The binder covers a largely helical surface on the nucleoside diphosphate kinase of Candidatus Gottesmanbacteria, where acidic side chains lie among leucines, prolines and a histidine. It is a helical minibinder of 70 residues. All structures and effects on binding described here are computed, not measured.

Target sequence: MERTIVLIKPDAVSKGFIGKIITRFEKEGFLLVAAKFMRLPDDLLDDWYEHHKEKPFFPELKSFMTSTPIMAMLWEGKNVIERVRKLCGPTDASRAPKGTIRGDYGEDVQKNAIHASEDDHAASKEMDLMFLPHEIQEWKR

Starting binder sequence: SIIAKLLARVAREPSLGRWQRRRIQEEIVYQYPQAGITLDMRALAEIFDERHPLAPRELARRLEAFLAAQ

In the starting model, most contacts come from the binder's helix 2. Its Trp19 rests against target Pro41, Asp43, Leu44 and Leu129, while its Arg18 and Arg22 form salt bridges with target Asp43. Further along, binder Arg23, Glu26, Glu27 and Tyr30 meet the target stretch around Leu132, Pro133 and His134. From helix 1, binder Arg9 pairs with target Asp128. Each trial modifies the best design so far, called the parent.

In trial 1, the A69R variant is predicted to keep its affinity. Binder position 69, in helix 4, makes no lasting contact with the target as either alanine or arginine. Elsewhere, binder Glu13 comes near the like-charged target Asp128, at no evident cost. The change is not kept.

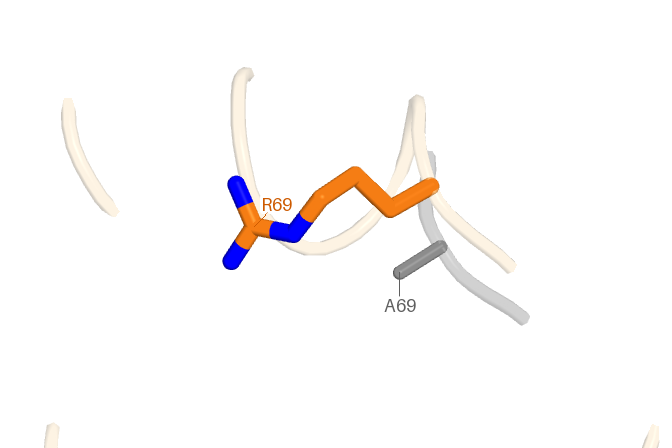
A69R, with the old side chain in gray and the new in orange; target residues, blue in close-ups, are too distant to appear here. Only one of the repeated predictions is pictured each time, with dashes for its possible hydrogen bonds; the text follows the consensus of the predictions, so the two can differ.

In trial 2, E27M weakens the modelled interaction relative to the parent. Binder Glu27 lies against target Leu132, Pro133 and His134, and hydrogen bonds to the histidine's backbone and side chain. The variant cannot be placed reliably on the target, plausibly because methionine cannot supply those bonds. Glu27 stays.

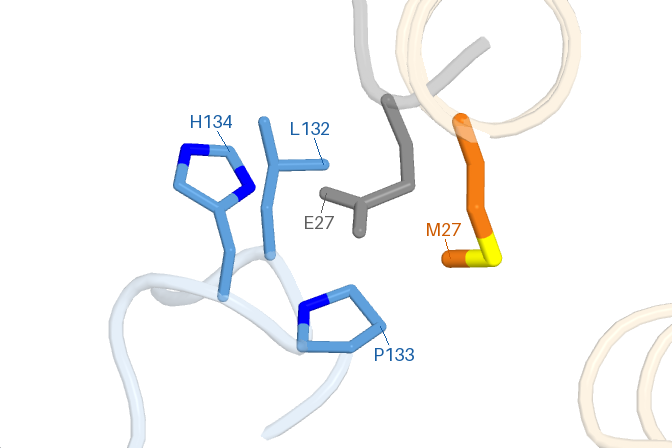
E27M beside target Leu132, Pro133 and His134.

One would expect the Q25R variant of trial 3 to bind about as tightly as the parent. Although position 25 belongs to the binder's main contact helix, neither glutamine nor arginine steadily engages the target from there. The parent is unchanged.

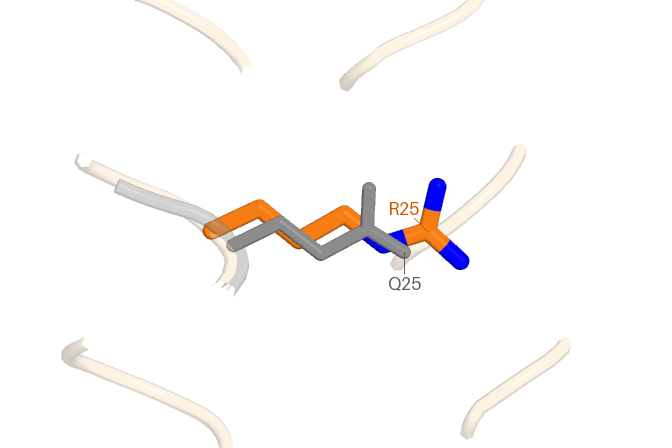
Q25R, with no target residue near enough to draw.

The G17Y variant of trial 4 loses predicted affinity and is set aside. Binder Gly17, in the loop before helix 2, only grazes target Asp47, and with tyrosine there is no dependable model of the complex. A large ring may crowd this junction, or the loop may need backbone angles that glycine adopts most easily.

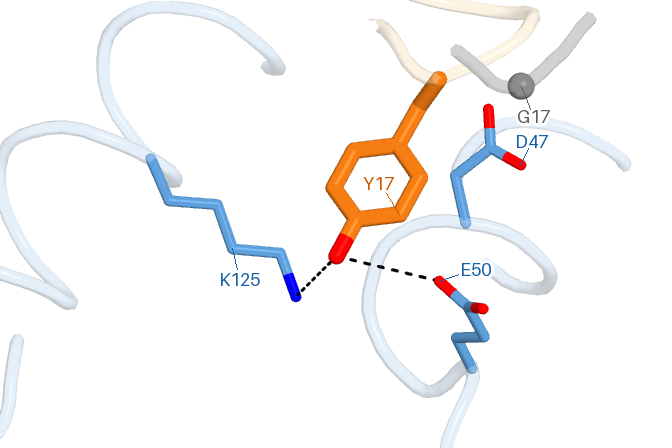
G17Y with target Asp47, Glu50 and Lys125.

In trial 5, R23T makes the computed interaction stronger. Binder Arg23 in helix 2 touches target Phe131 and Leu132, hydrogen bonds to the Met130 backbone and pairs with Glu135, but it also sits close to the positive target Lys36. Threonine retains only the Leu132 contact, and binder Glu27 loses its own contact with that leucine. Relief of charge repulsion, with a compact side chain replacing a flexible one, may outweigh these losses. R23T is carried forward.

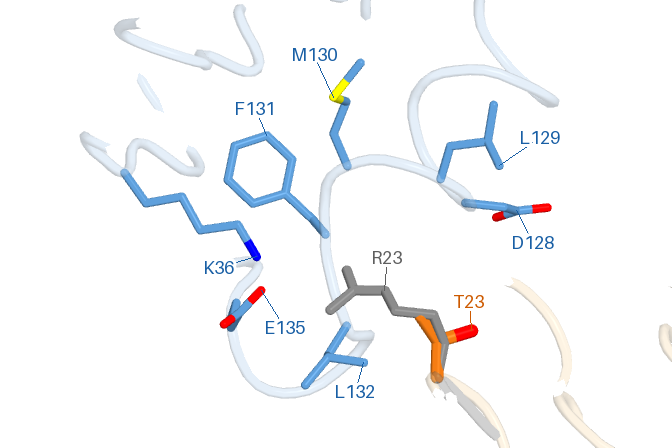
R23T among target Lys36, Met130, Phe131, Leu132 and Glu135.

Trial 6 combines G17N and W19K, and one would expect this variant to bind far more weakly than the parent. Binder Trp19 lies across the target patch around Leu44 and Leu129 and hydrogen bonds to the Leu129 backbone. The variant has no reliable placement. Lysine lacks the broad ring that suits this patch, but the loop glycine is replaced too, so the loss cannot be assigned to either change. Both are discarded.

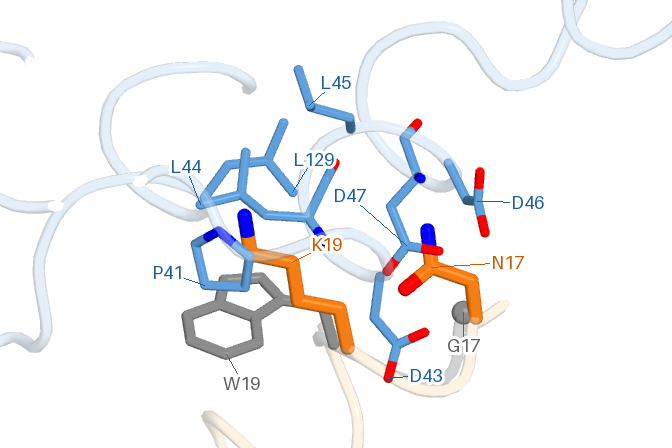
G17N and W19K, laid onto the parent's pose, with target Pro41, Asp43, Leu44, Asp47 and Leu129.

In trial 7, the R18Y variant suffers a large loss of predicted affinity. In the current parent, binder Arg18 at the start of helix 2 only brushes target Asp43 and Asp47, and the variant's position on the target is uncertain. Such light contacts do not explain the size of the loss, although a positive charge may help near these aspartates even without a steady salt bridge. Arg18 remains.

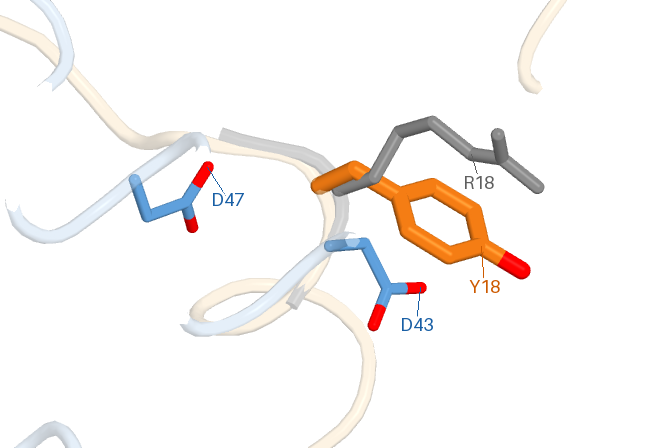
R18Y near target Asp43 and Asp47.

Relative to the parent, Q20R in trial 8 strengthens the modelled interaction. Binder Gln20 hydrogen bonds through its backbone to target Asp47. Arginine preserves that bond and also lies against target Asp128 and Leu129, while binder Arg9 gains a hydrogen bond to target Ser124. A long nonpolar stem with a positive tip appears well matched to a leucine next to an aspartate. Q20R joins the parent.

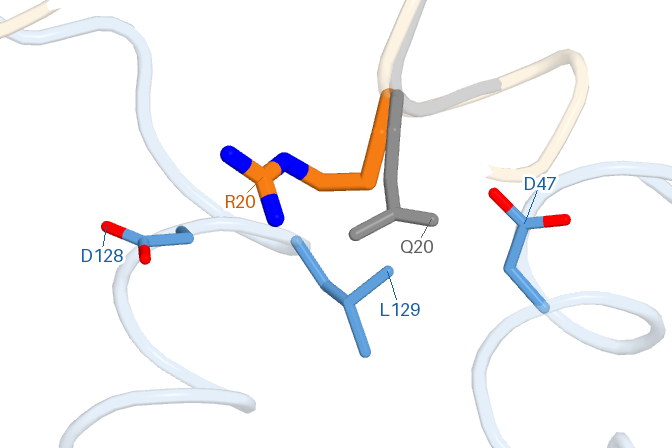
Q20R with target Asp47, Asp128 and Leu129.

The P33R variant of trial 9 is expected to bind more tightly, and it becomes the parent. Neither residue at this position, late in binder helix 2, makes steady contact with the target. Elsewhere, binder Arg20 gains a salt bridge with target Asp128, and binder Ile2 loses contact with target Pro133. The benefit is presumably indirect, perhaps from a more regular helix without proline or from added positive charge near an acidic surface.

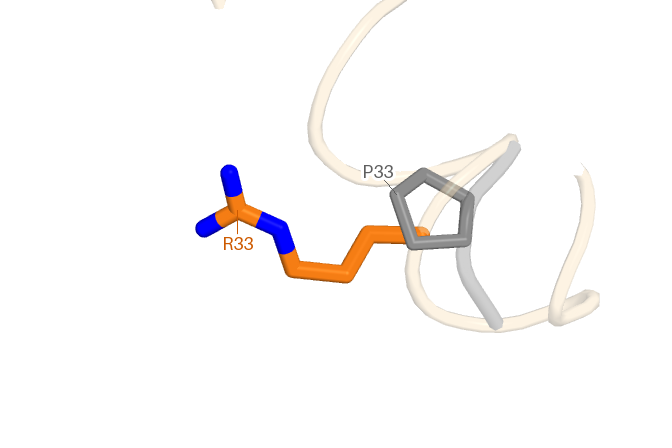
P33R, with no target residue within drawing range.

In trial 10, the Y30N variant is predicted to lose much of its affinity. Binder Tyr30 in helix 2 rests against target His134, whereas asparagine hydrogen bonds to it. Binder Glu27 regains contact with target Leu132, but binder Arg20 loses its packing with target Leu129. The new polar bond seems a poor substitute for an aromatic surface against the histidine, and Tyr30 is retained.

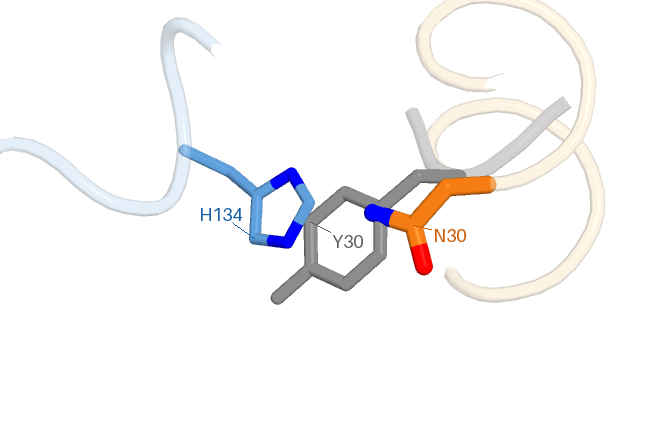
Y30N beside target His134.

In trial 11, E27Q makes the computed interaction weaker and is rejected. Like the binder's glutamate, glutamine contacts target Pro133 and His134 and bonds to the His134 backbone, but the hydrogen bond to the histidine side chain disappears. Renewed contact between binder Ile2 and target Pro133 does not compensate. Because the two side chains are so similar in shape, the result points to the charged carboxylate as the better partner for this histidine.

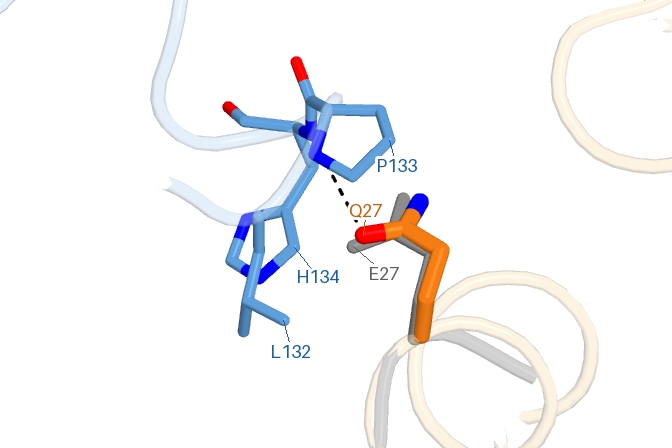
E27Q with target Leu132, Pro133 and His134.

One would expect the E27V variant of trial 12 to bind far more weakly than the parent. Valine still touches target Pro133 but loses all packing and hydrogen bonding with His134, and binder Arg9 loses its bond to target Ser124. The penalty exceeds that for glutamine, which suggests that both reach and polar bonding matter here. Glu27 again stays.

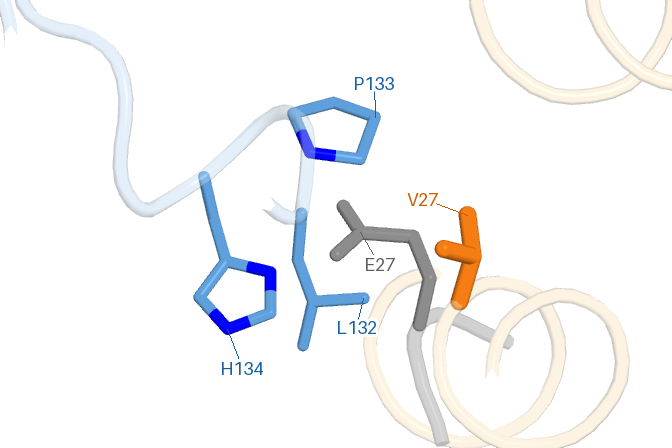
E27V with target Leu132, Pro133 and His134.

The S15F variant of trial 13 keeps about the same predicted affinity. Binder Ser15, in the loop before helix 2, scarcely reaches target Glu50, while phenylalanine packs against it. A nonpolar ring probably gains little from touching a charged side chain, and the change is not adopted.

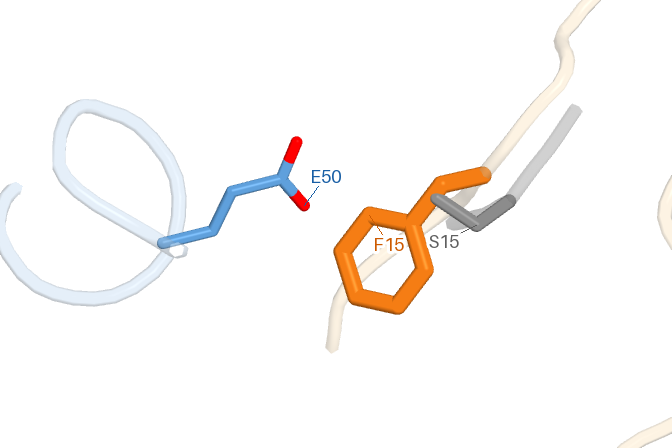
S15F next to target Glu50.

In trial 14, K5R leaves the modelled interaction neither stronger nor weaker. The change conserves the charge at a position in binder helix 1 that has no steady target contact before or after. A salt bridge appears between binder Arg18 and target Asp43 without clear benefit, and the parent stands.

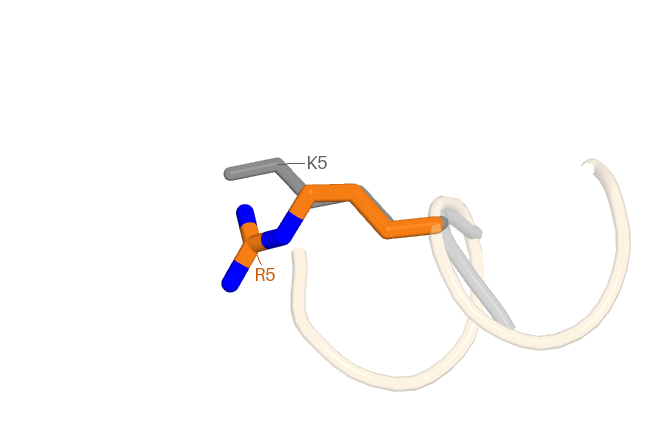
K5R, with no target residue close enough to show.

Trial 15 pairs R22K with Q25R, and one would expect the variant to bind more tightly than the parent. Binder Lys22 forms a salt bridge with target Asp43, as the arginine does, and binder position 25 still has no steady contact. The contacts therefore do not explain the gain. Q25R alone is neutral in trial 3, but that involves a different parent and R22K is not tested alone, so the credit stays with the pair. Both changes are carried forward.

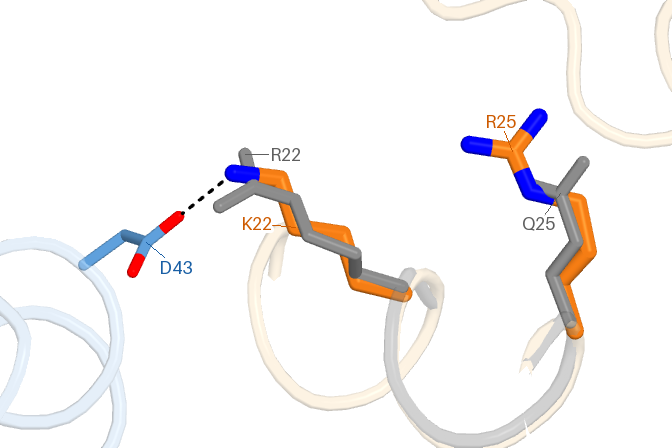
R22K and Q25R with target Asp43.

In trial 16, the G17K variant shows a large drop in predicted affinity. Unlike the glycine, binder Lys17 presses against target Asp43 and Asp47 and forms a salt bridge with the latter. However, the backbone hydrogen bonds of binder Arg18 and Trp19 move from target Asp47 to Asp43, and the tryptophan side chain now bonds to Asp47. The start of helix 2 thus appears to be reseated less favorably. As with tyrosine and asparagine, a side chain here may disturb a fit that glycine permits. Gly17 is kept.

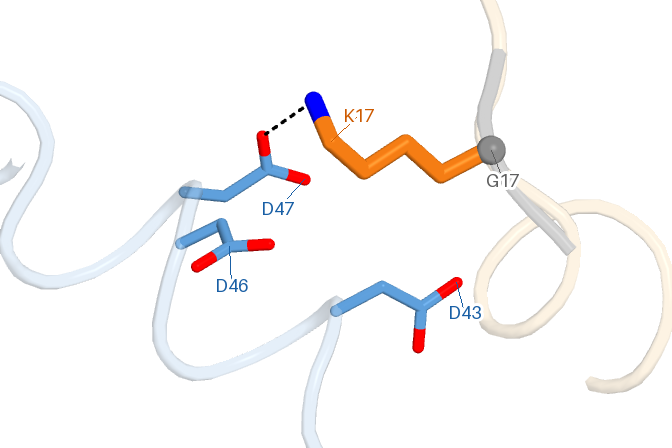
G17K, with the parent laid onto the variant's pose, beside target Asp43, Asp46 and Asp47.

Relative to the parent, R20K in trial 17 makes the computed interaction far weaker. Binder Lys20 keeps the backbone bond to target Asp47 and the packing against Asp128 and Leu129, and binder Arg18 gains a salt bridge with target Asp43. These contacts do not account for the loss. Arginine's longer reach and flat guanidinium group may fit this site in a way that neither lysine nor glutamine can. Arg20 remains.

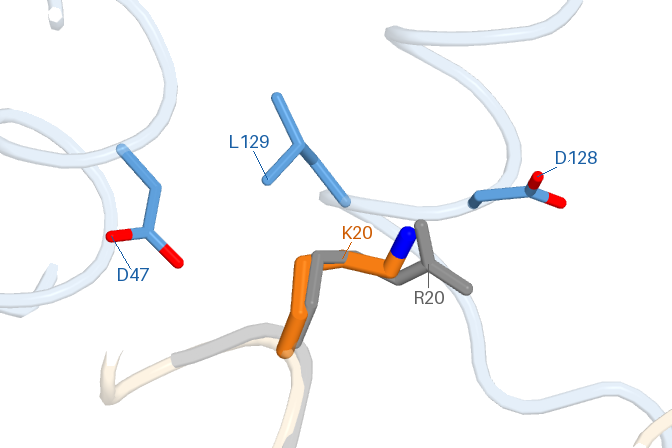
R20K with target Asp47, Asp128 and Leu129.

The best design overall is the variant from trial 15, which carries Q20R, R22K, R23T, Q25R and P33R. It is predicted to bind far better than the starting design, and its interface is modelled with confidence.

Final binder sequence: SIIAKLLARVAREPSLGRWRRKTIREEIVYQYRQAGITLDMRALAEIFDERHPLAPRELARRLEAFLAAQ

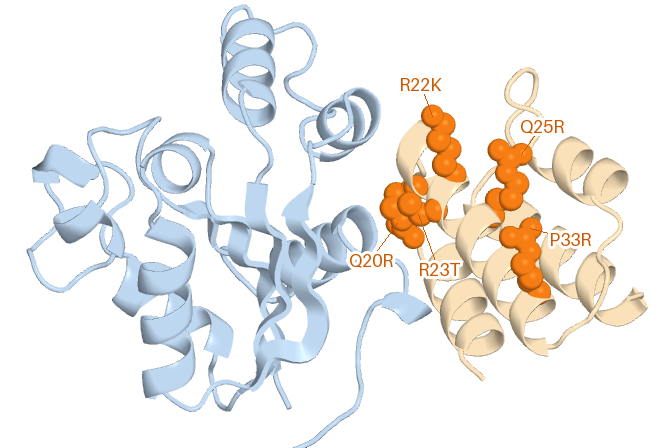
The final complex, with the target in pale blue, the binder in pale orange and the side chains that differ from the start as orange spheres.

Against this target, the predictions favor a helix anchored at both ends. At its start, the backbone of binder residues 18 to 20 hydrogen bonds to target Asp47, and binder Trp19, never changed alone, covers the patch around target Leu44 and Leu129. Positive binder side chains surround this anchor: arginine at 9 and 20 toward target Asp128, and arginine at 18 and lysine at 22 near target Asp43. In the middle, a compact threonine at binder position 23 joins Glu26 against target Leu132. At the far end, target His134 is best served by glutamate at binder position 27 and an aromatic tyrosine at 30. Away from the contacts, arginine is preferred to proline at binder position 33.

The predictions disfavor replacing binder Gly17, placing arginine at 23 near target Lys36, and giving up the arginine at 18, the carboxylate at 27 or the ring at 30. Even lysine is a poor modelled substitute for arginine at 20, and a new salt bridge or hydrogen bond is best avoided when it comes at the expense of the existing fit at either anchor.